# Editing a minibinder against holo-[acyl-carrier-protein] synthase

The target is bacterial holo-[acyl-carrier-protein] synthase, the enzyme that attaches a phosphopantetheine arm to acyl carrier protein. Its site is mostly helical, with a hydrophobic patch bordered by arginines. The binder is a helical protein of 68 residues.

Target sequence: MITGIGVDIIQLRRIKNAIERWQERFISRVYTQGEINYCRRQKMEFIHFAARFAAKEATMKALGRRVGWENIEIINDERGKPSIKLSDGVRGVAMEQQAEKIFLSLSHDGAYAIAQVVTTK

Starting binder: DESEKKVEELVEEMSEELLEEAKENGKSPEDLIDEYKFDYSILMSPYTVSEEFIKEMYKEFEERVLSQ

Co-folded model of the target and the binder:
């Protein structure tokens, strides 16, 4: 049973420019160290940073609750498939919202990245 | 108190950065302010201040950069 849906779209330029202006002050506010390491290994790193920002926003929309961006981590499996990992402190919020399973899809095209999140019991 | 001071410092820094970027790129402050609104919402997030203070300080930022 679907308990939440969230979508977010963001311009790559917003993320790129924020990172260039503020560097670690912006990055540490939004991304986990694991995410930073992953994104910086990628050839087109800003696509990956932007997609992760969109995923965090989409997750919060699906949960109906604002939590810190760093508490929603995007991880990739061996084949590069992304998924959502919630910190221990946010997992309780997810249970309250009946979000036992969280599904993520990411896409980008041209100047935009988009994320869609669906939560289920 | 300490959080309010940090947000005031952030507004000052953001104003200086926006005006310098506008000058360097031949843009008006109006062209950049929407992007800086995005930055503000993220950079101020660790500070425990009222919603009213957040809005007032953002208005202060707009006034500084749009007044010239």
């Amino acid at each position: 049973m679907i308990t939440g849906i969230g979508v977010d779209i963001i311009q790559l330029r917003r993320i790129k420019n924020a990172i260039e202006r503020w560097q670690e002050r912006f990055i540490s506010r939004v991304y986990t160290q694991g995410e930073i390491n992953y994104c910086r290994r990628q050839k087109m790193e800003f696509i990956h940073f932007a997609a992760r920002f969109a995923a965090k926003e989409a997750t919060m929309k699906a949960l109906g609750r604002r939590v810190g961006w760093e508490n929603i981590e995007i991880i990739n499996d061996e084949r590069g498939k992304p998924s959502i990992k919630l910190s221990d402190g946010v997992r309780g919020v997810a249970m309250e919202q009946q979000a036992e399973k969280i599904f993520l899809s990411l896409s980008h095209d041209g100047a935009y990245a988009i994320a869609q999140v669906v939560t289920t019991k | 108190d300490e959080s309010e001071k940090k947000v005031e410092e952030l507004v000052e820094e953001m104003s200086e950065e926006l005006l310098e970027e506008a000058k360097e790129n031949g843009k008006s402050p109006e062209d950049l302010i929407d992007e800086y609104k995005f930055d503000y919402s993220i950079l101020m997030s660790p500070y425990t201040v009222s919603e009213e203070f957040i809005k007032e300080m953002y208005k202060e930022f707009e006034e500084r950069v749009l007044s010239q």

The binder's second helix lies across target I10, I15, W22, F26, F53 and W69, near the arginines R13, R14, R21, R25 and R29. Its first helix also reaches target R21, W22 and R25. All structures here, and all verdicts on whether binding rises, falls or holds, are computed rather than measured. Each mutant is built from and compared with the reference, the best design so far, and every edit is to the binder.

1. M14W with I42Y is predicted to diminish binding sharply. In the reference, binder M14 on the first helix rests against target W22, and I42 on the second sits among target F26, R29, F53 and W69. The mutant cannot be placed reliably, so its contacts are unknown. Both edits add bulk, and either may crowd the interface.

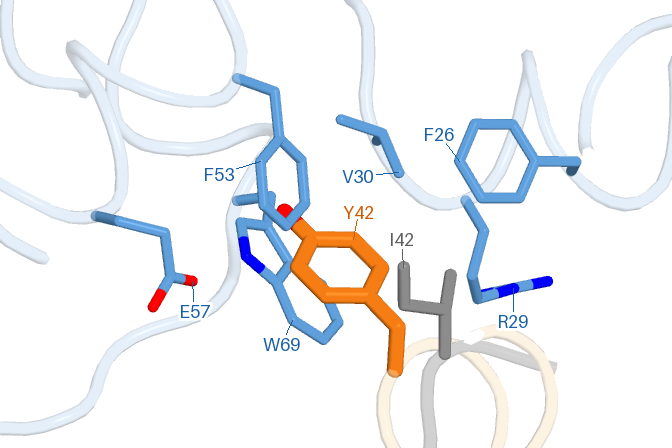
I42Y, overlaid on the reference pose near target F26, F53 and W69, with the old side chain gray, the new one orange and target residues blue. In every panel, a dashed line is a polar contact in that particular model; some don't hold up in repeat predictions, and the text doesn't count them.

2. With M14W and D39W, the modelled interface deteriorates badly. Binder D39 normally forms a salt bridge with target R21 and a hydrogen bond to target W22, and tryptophan can replace neither role of the carboxylate. No dependable binding mode emerges. Since M14W appears in both mutants so far, it could also be responsible.

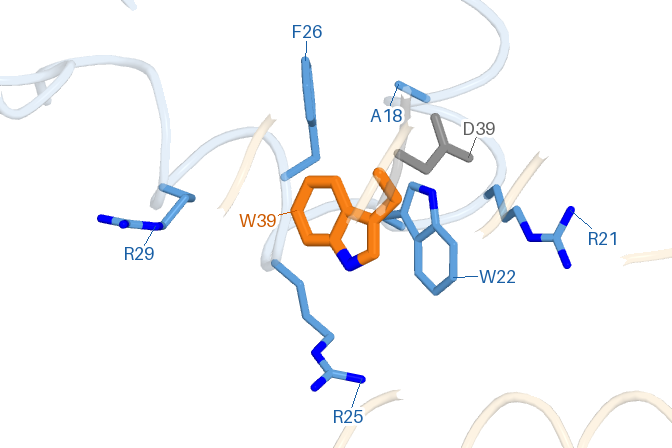
D39W near target A18, R21 and W22.

3. The E21R, E35D mutant underperforms in silico. Binder position 21, on the first helix, trades a salt bridge with target R21 for a like charge beside it. On the second helix, the shorter D35 keeps its bridge to target R13 but loses target R21 and N17. Hydrogen bonds from binder D34 and Y36 also disappear, although F38 gains contact with target A18. Stripping two acidic partners from target R21 is a plausible cause.

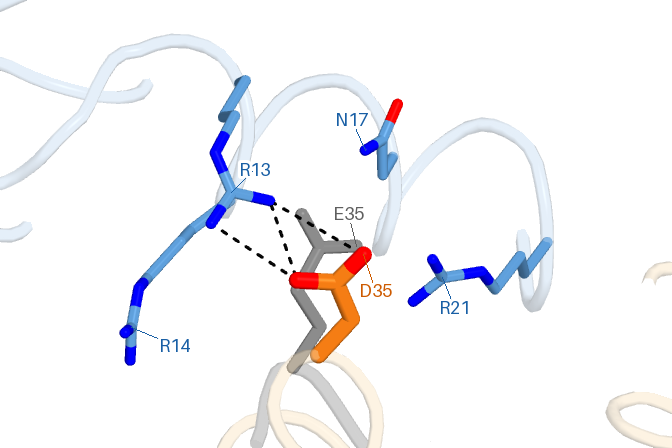
E35D beside target R13, N17 and R21.

4. E17A and L43F together are predicted to be very harmful. Binder A17, on the first helix, still touches target W22. On the second helix, F43 keeps leucine's contacts with target W22 and F26 but loses R25. The whole binder shifts, breaking the links from its E35 to target R13 and N17, and from its D34 backbone to target R14. The larger ring may push the helix out of position, though E17A could contribute.

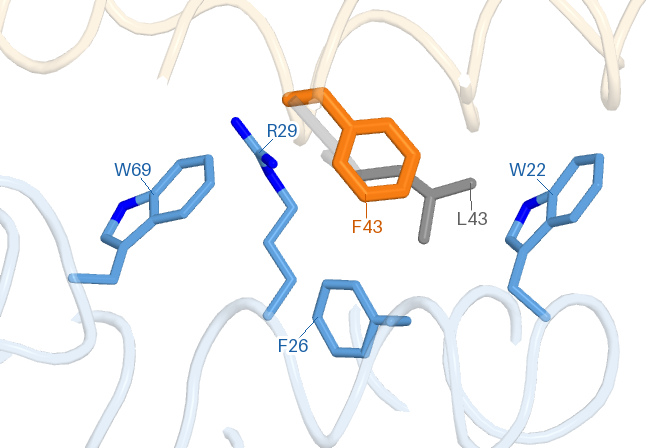
L43F near target W22, F26 and W69, with the old binder overlaid on the new pose.

5. The combination of L32E and E35Y is predicted to bind far worse. Binder L32 only grazes target R21, whereas E35 bridges target R13 and R21 and hydrogen-bonds to N17. The mutant's position is uncertain, but a neutral tyrosine would forfeit both salt bridges, which makes it the likelier cause.

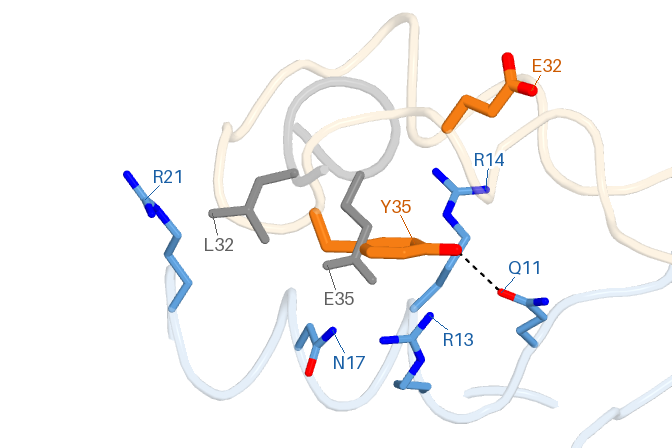
E35Y and L32E near target R13, N17 and R21.

6. I42V with M44V is predicted to boost binding, and this mutant becomes the reference. Valine, one carbon smaller than isoleucine, keeps the contacts with target F26, F53 and W69 while letting go of R29. Binder position 44 has no lasting contact with the target before or after. A compact branched side chain may fit the aromatic patch more comfortably, but the contacts do not clearly explain the gain, and neither edit is tested alone.

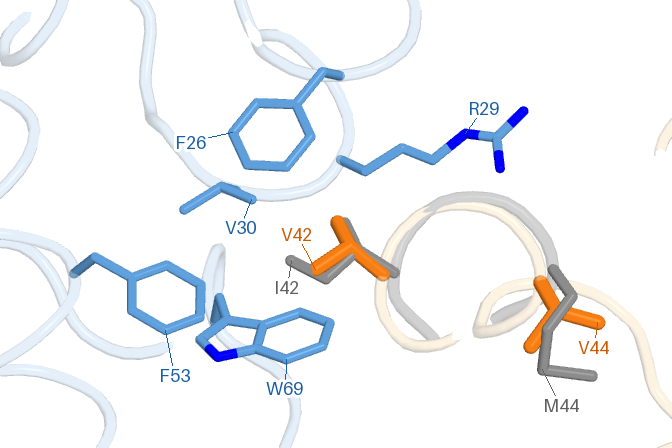
I42V and M44V, with target F26, R29, F53 and W69.

7. Y36W plus V42I is predicted to diminish binding. Binder W36 still lies against target R21 and W22, but lacks the hydrogen bond that tyrosine makes to R21. The restored I42 reaches target V30 as well as F26, F53 and W69. An extra contact thus does not guarantee a better result: the lost hydrogen bond, the added bulk or both may outweigh it.

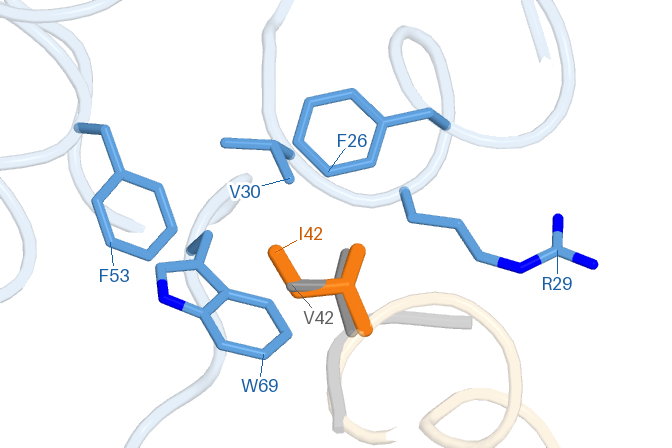
V42I among target F26, V30, F53 and W69.

8. With Y36K and Y47E, the modelled interface deteriorates severely, and the binder's placement becomes unreliable. Lysine removes the ring that lies against target R21 and W22 and would bring a positive charge toward that arginine. Binder Y47, in the loop after the second helix, only brushes target R29, so Y36K is the more obvious suspect.

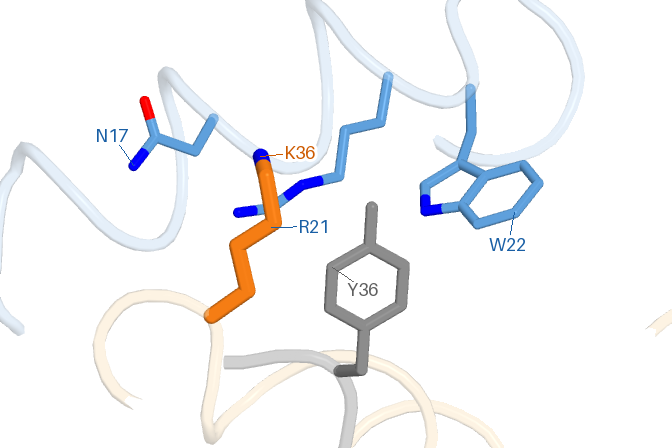
Y36K, overlaid on the reference pose beside target N17, R21 and W22.

9. The D34G, D39T mutant is predicted to bind much worse. Binder G34 scarcely reaches target R14, to which D34 made a backbone hydrogen bond. T39 still touches target W22 but loses the hydrogen bond to it, the salt bridge with R21 and the contact with A18. Target R21 picks up binder E17 and E24 while losing its bridge to E35 and its packing with Y36. These new salt bridges apparently cannot replace the original network, and glycine may also loosen the helix.

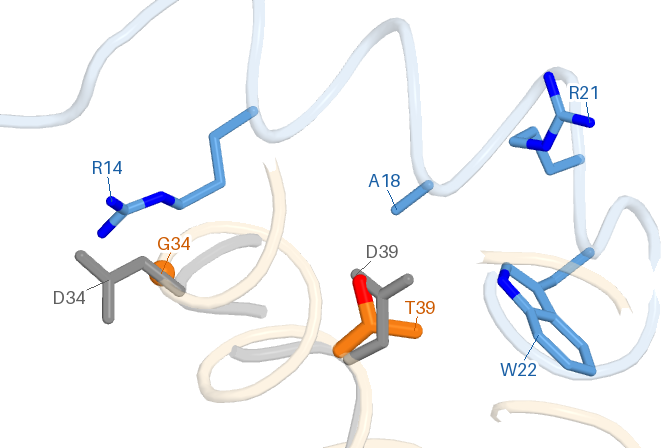
D39T and D34G near target R14, A18, R21 and W22.

10. P46E with E51D outperforms the reference in silico and takes its place, keeping V42 and V44. At the end of the second helix, binder E46 lies against target R29 as proline did, without a salt bridge. The neighbouring binder S45 gains hydrogen bonds to R29, including a backbone one. Removing proline may let the helix end settle into a better geometry. Position 51, on the third helix, makes no sustained target contact either way, but an indirect effect remains possible.

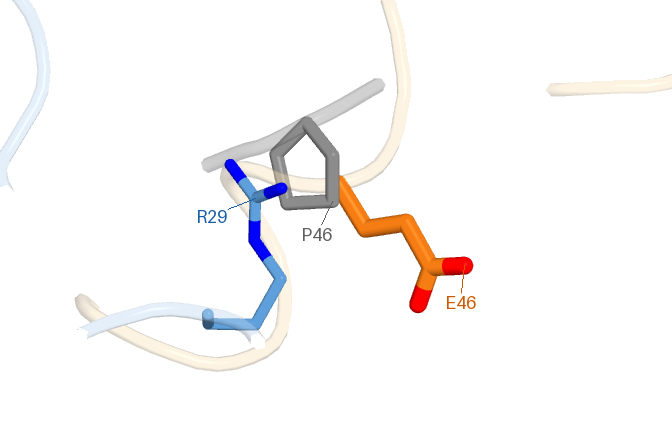
P46E beside target R29.

11. V42L and L43I together are predicted to be very harmful, leaving no trustworthy model of the complex. In the reference, binder V42 meets target F26, F53 and W69, and L43 meets target W22, R25 and F26. Both edits preserve hydrophobic character but move a branch point, which suggests that shape matters at one or both positions.

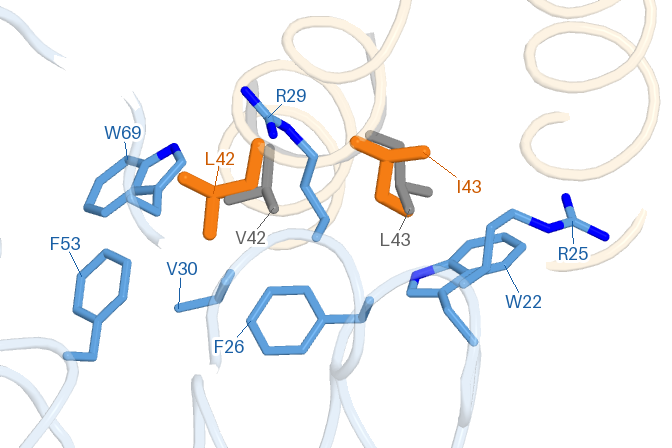
V42L and L43I near target W22, F26, F53 and W69.

12. E21P with L43Y is predicted to diminish binding greatly. Proline removes the charge that pairs with target R21 and may distort the binder's first helix. Tyrosine puts a large ring where leucine fits against target W22, R25 and F26. With the mutant's pose unresolved, the two effects cannot be separated.

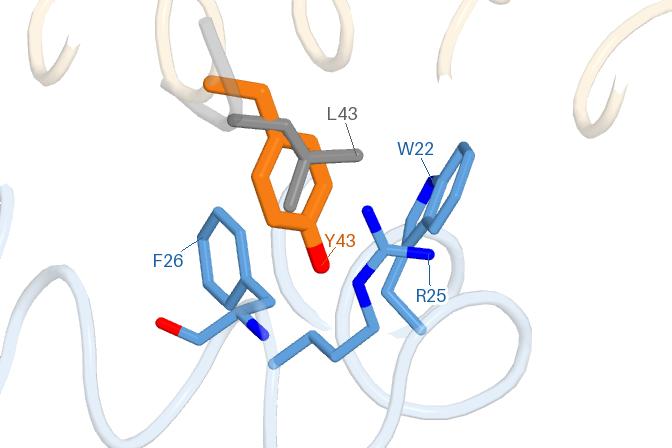
L43Y beside target W22, R25 and F26.

13. The E35G, L43F mutant underperforms by a wide margin in silico and has no reliable placement. Glycine removes the side chain that ties the binder to target R13, N17 and R21. Phenylalanine at binder position 43 also features in the large loss of mutant 4, so both edits are suspect.

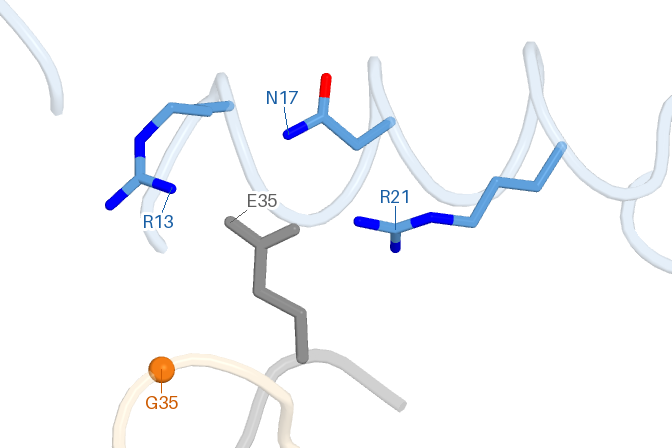
E35G, overlaid on the reference pose near target R13, N17 and R21.

14. With F38N and V42P, the modelled interface deteriorates drastically. Binder F38 is normally nestled among target I10, R14, I15, A18, F26 and F53, a largely nonpolar pocket that a small polar asparagine would fill poorly. Proline at position 42 probably disturbs the same helix. No convincing pose remains to show which matters more.

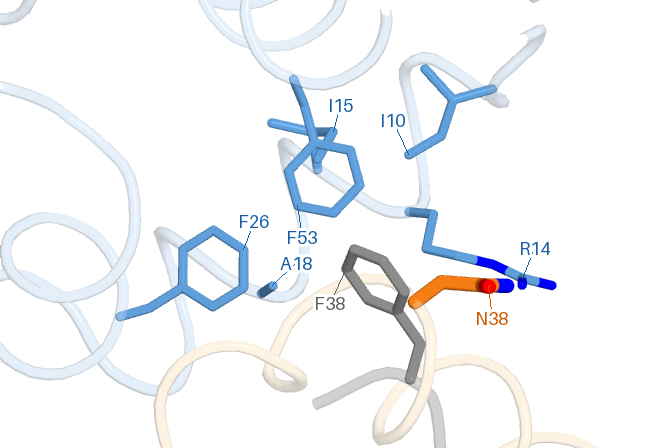
F38N, overlaid on the reference pose among target I10, I15, F26 and F53.

15. D39S with Y58F is predicted to bind worse. Binder S39 still touches and hydrogen-bonds to target W22, but gives up the salt bridge with R21 and the contact with A18. Position 58, on the third helix, has no steady contact with the target in either form. The missing charge is the simplest explanation. The retained hydrogen bond may be why this loss is milder than that of mutant 9, although the accompanying edits differ.

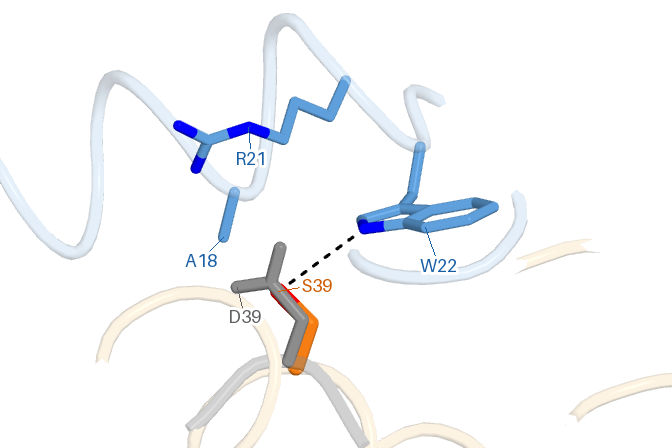
D39S near target A18, R21 and W22.

16. S45E and Y47E are predicted to be very harmful as a pair. Binder S45 hydrogen-bonds to target R29 and rests against W69, while Y47 makes only a glancing contact with target R25. The mutant cannot be positioned with confidence. Glutamate may be too large for serine's place, or Y47 may support the binder's own fold, since Y47E also appears in mutant 8. Adding acids near arginines is evidently not enough.

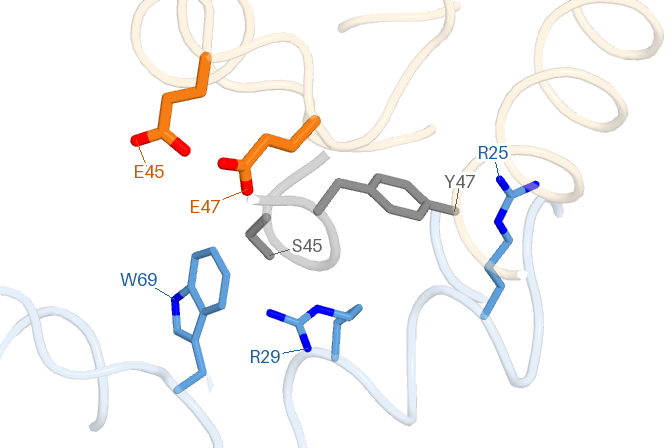
S45E and Y47E, overlaid on the reference pose near target R25, R29 and W69.

17. E21G with L43K is predicted to diminish binding steeply, and the pose again becomes uncertain. Glycine gives up the salt bridge with target R21. Lysine would put a positive charge against target W22 and F26 and close to R25, surroundings that seem better suited to leucine.

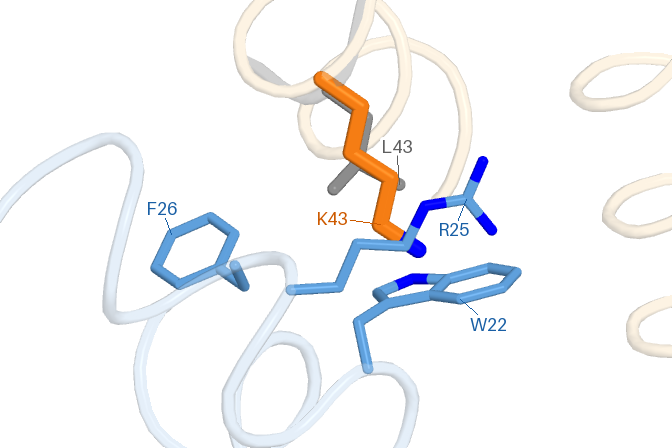
L43K beside target W22, R25 and F26.

18. The Y36Q, L43E mutant is predicted to bind far worse. Binder Y36 and L43 both contact target W22, and these edits replace their nonpolar surfaces with polar groups. Glutamate could in principle pair with target R25, but no credible complex emerges. Lost packing around the tryptophan is a reasonable inference.

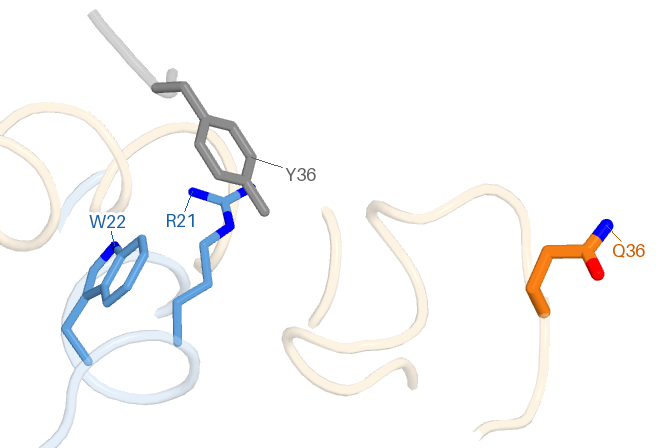
Y36Q, overlaid on the reference pose beside target R21 and W22.

19. M14P with L43Y underperforms heavily in silico, with no settled binding mode. Proline replaces a methionine that touches target W22 and would interrupt the binder's first helix. Tyrosine again may be too bulky for leucine's place against target W22, R25 and F26, as in mutant 12.

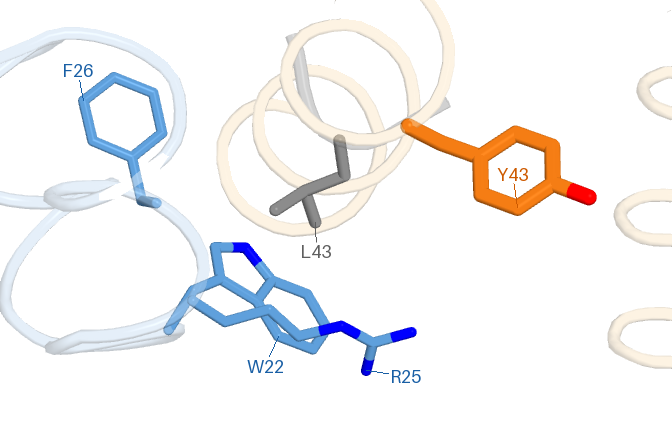
L43Y, the second-helix edit of this mutant, near target W22, R25 and F26.

The best design overall is mutant 10, which carries I42V, M44V, P46E and E51D. It is predicted to bind better than the starting design, and its interface is modelled with confidence.

Final binder: DESEKKVEELVEEMSEELLEEAKENGKSPEDLIDEYKFDYSVLVSEYTVSDEFIKEMYKEFEERVLSQ

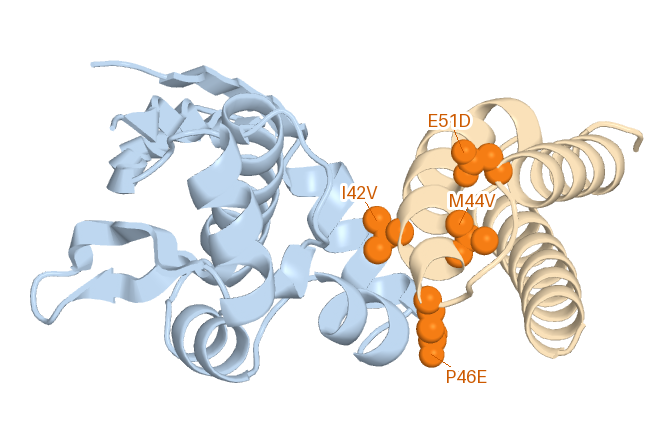
The final complex, with the target pale blue, the binder pale orange and the side chains that differ from the start shown as orange spheres.

For this target, the predictions favor a helix that combines closely fitted hydrophobic side chains with well-placed acids. Binder position 38 suits phenylalanine, in the pocket around target I10, I15, F26 and F53. Position 42 does best with a compact valine against target F26, F53 and W69. Position 43 suits leucine: every mutant that replaces it fares far worse in silico, though always alongside a second edit. Binder M14 and Y36 add packing around target W22, and the tyrosine also hydrogen-bonds to target R21.

On the polar side, the models favor binder E35 reaching target R13, N17 and R21, D39 linking target R21 and W22, and E21 offering another acid to R21. At the end of the helix, they favor a small S45 that hydrogen-bonds to target R29, with glutamate rather than proline next to it. Because the edits come in pairs, these preferences are inferences. The predictions argue against larger rings at positions 14, 39, 42 and 43, shortened or neutralized acids at 35 and 39, positive charges near target R21 and R25, and proline or glycine within the contacting helices.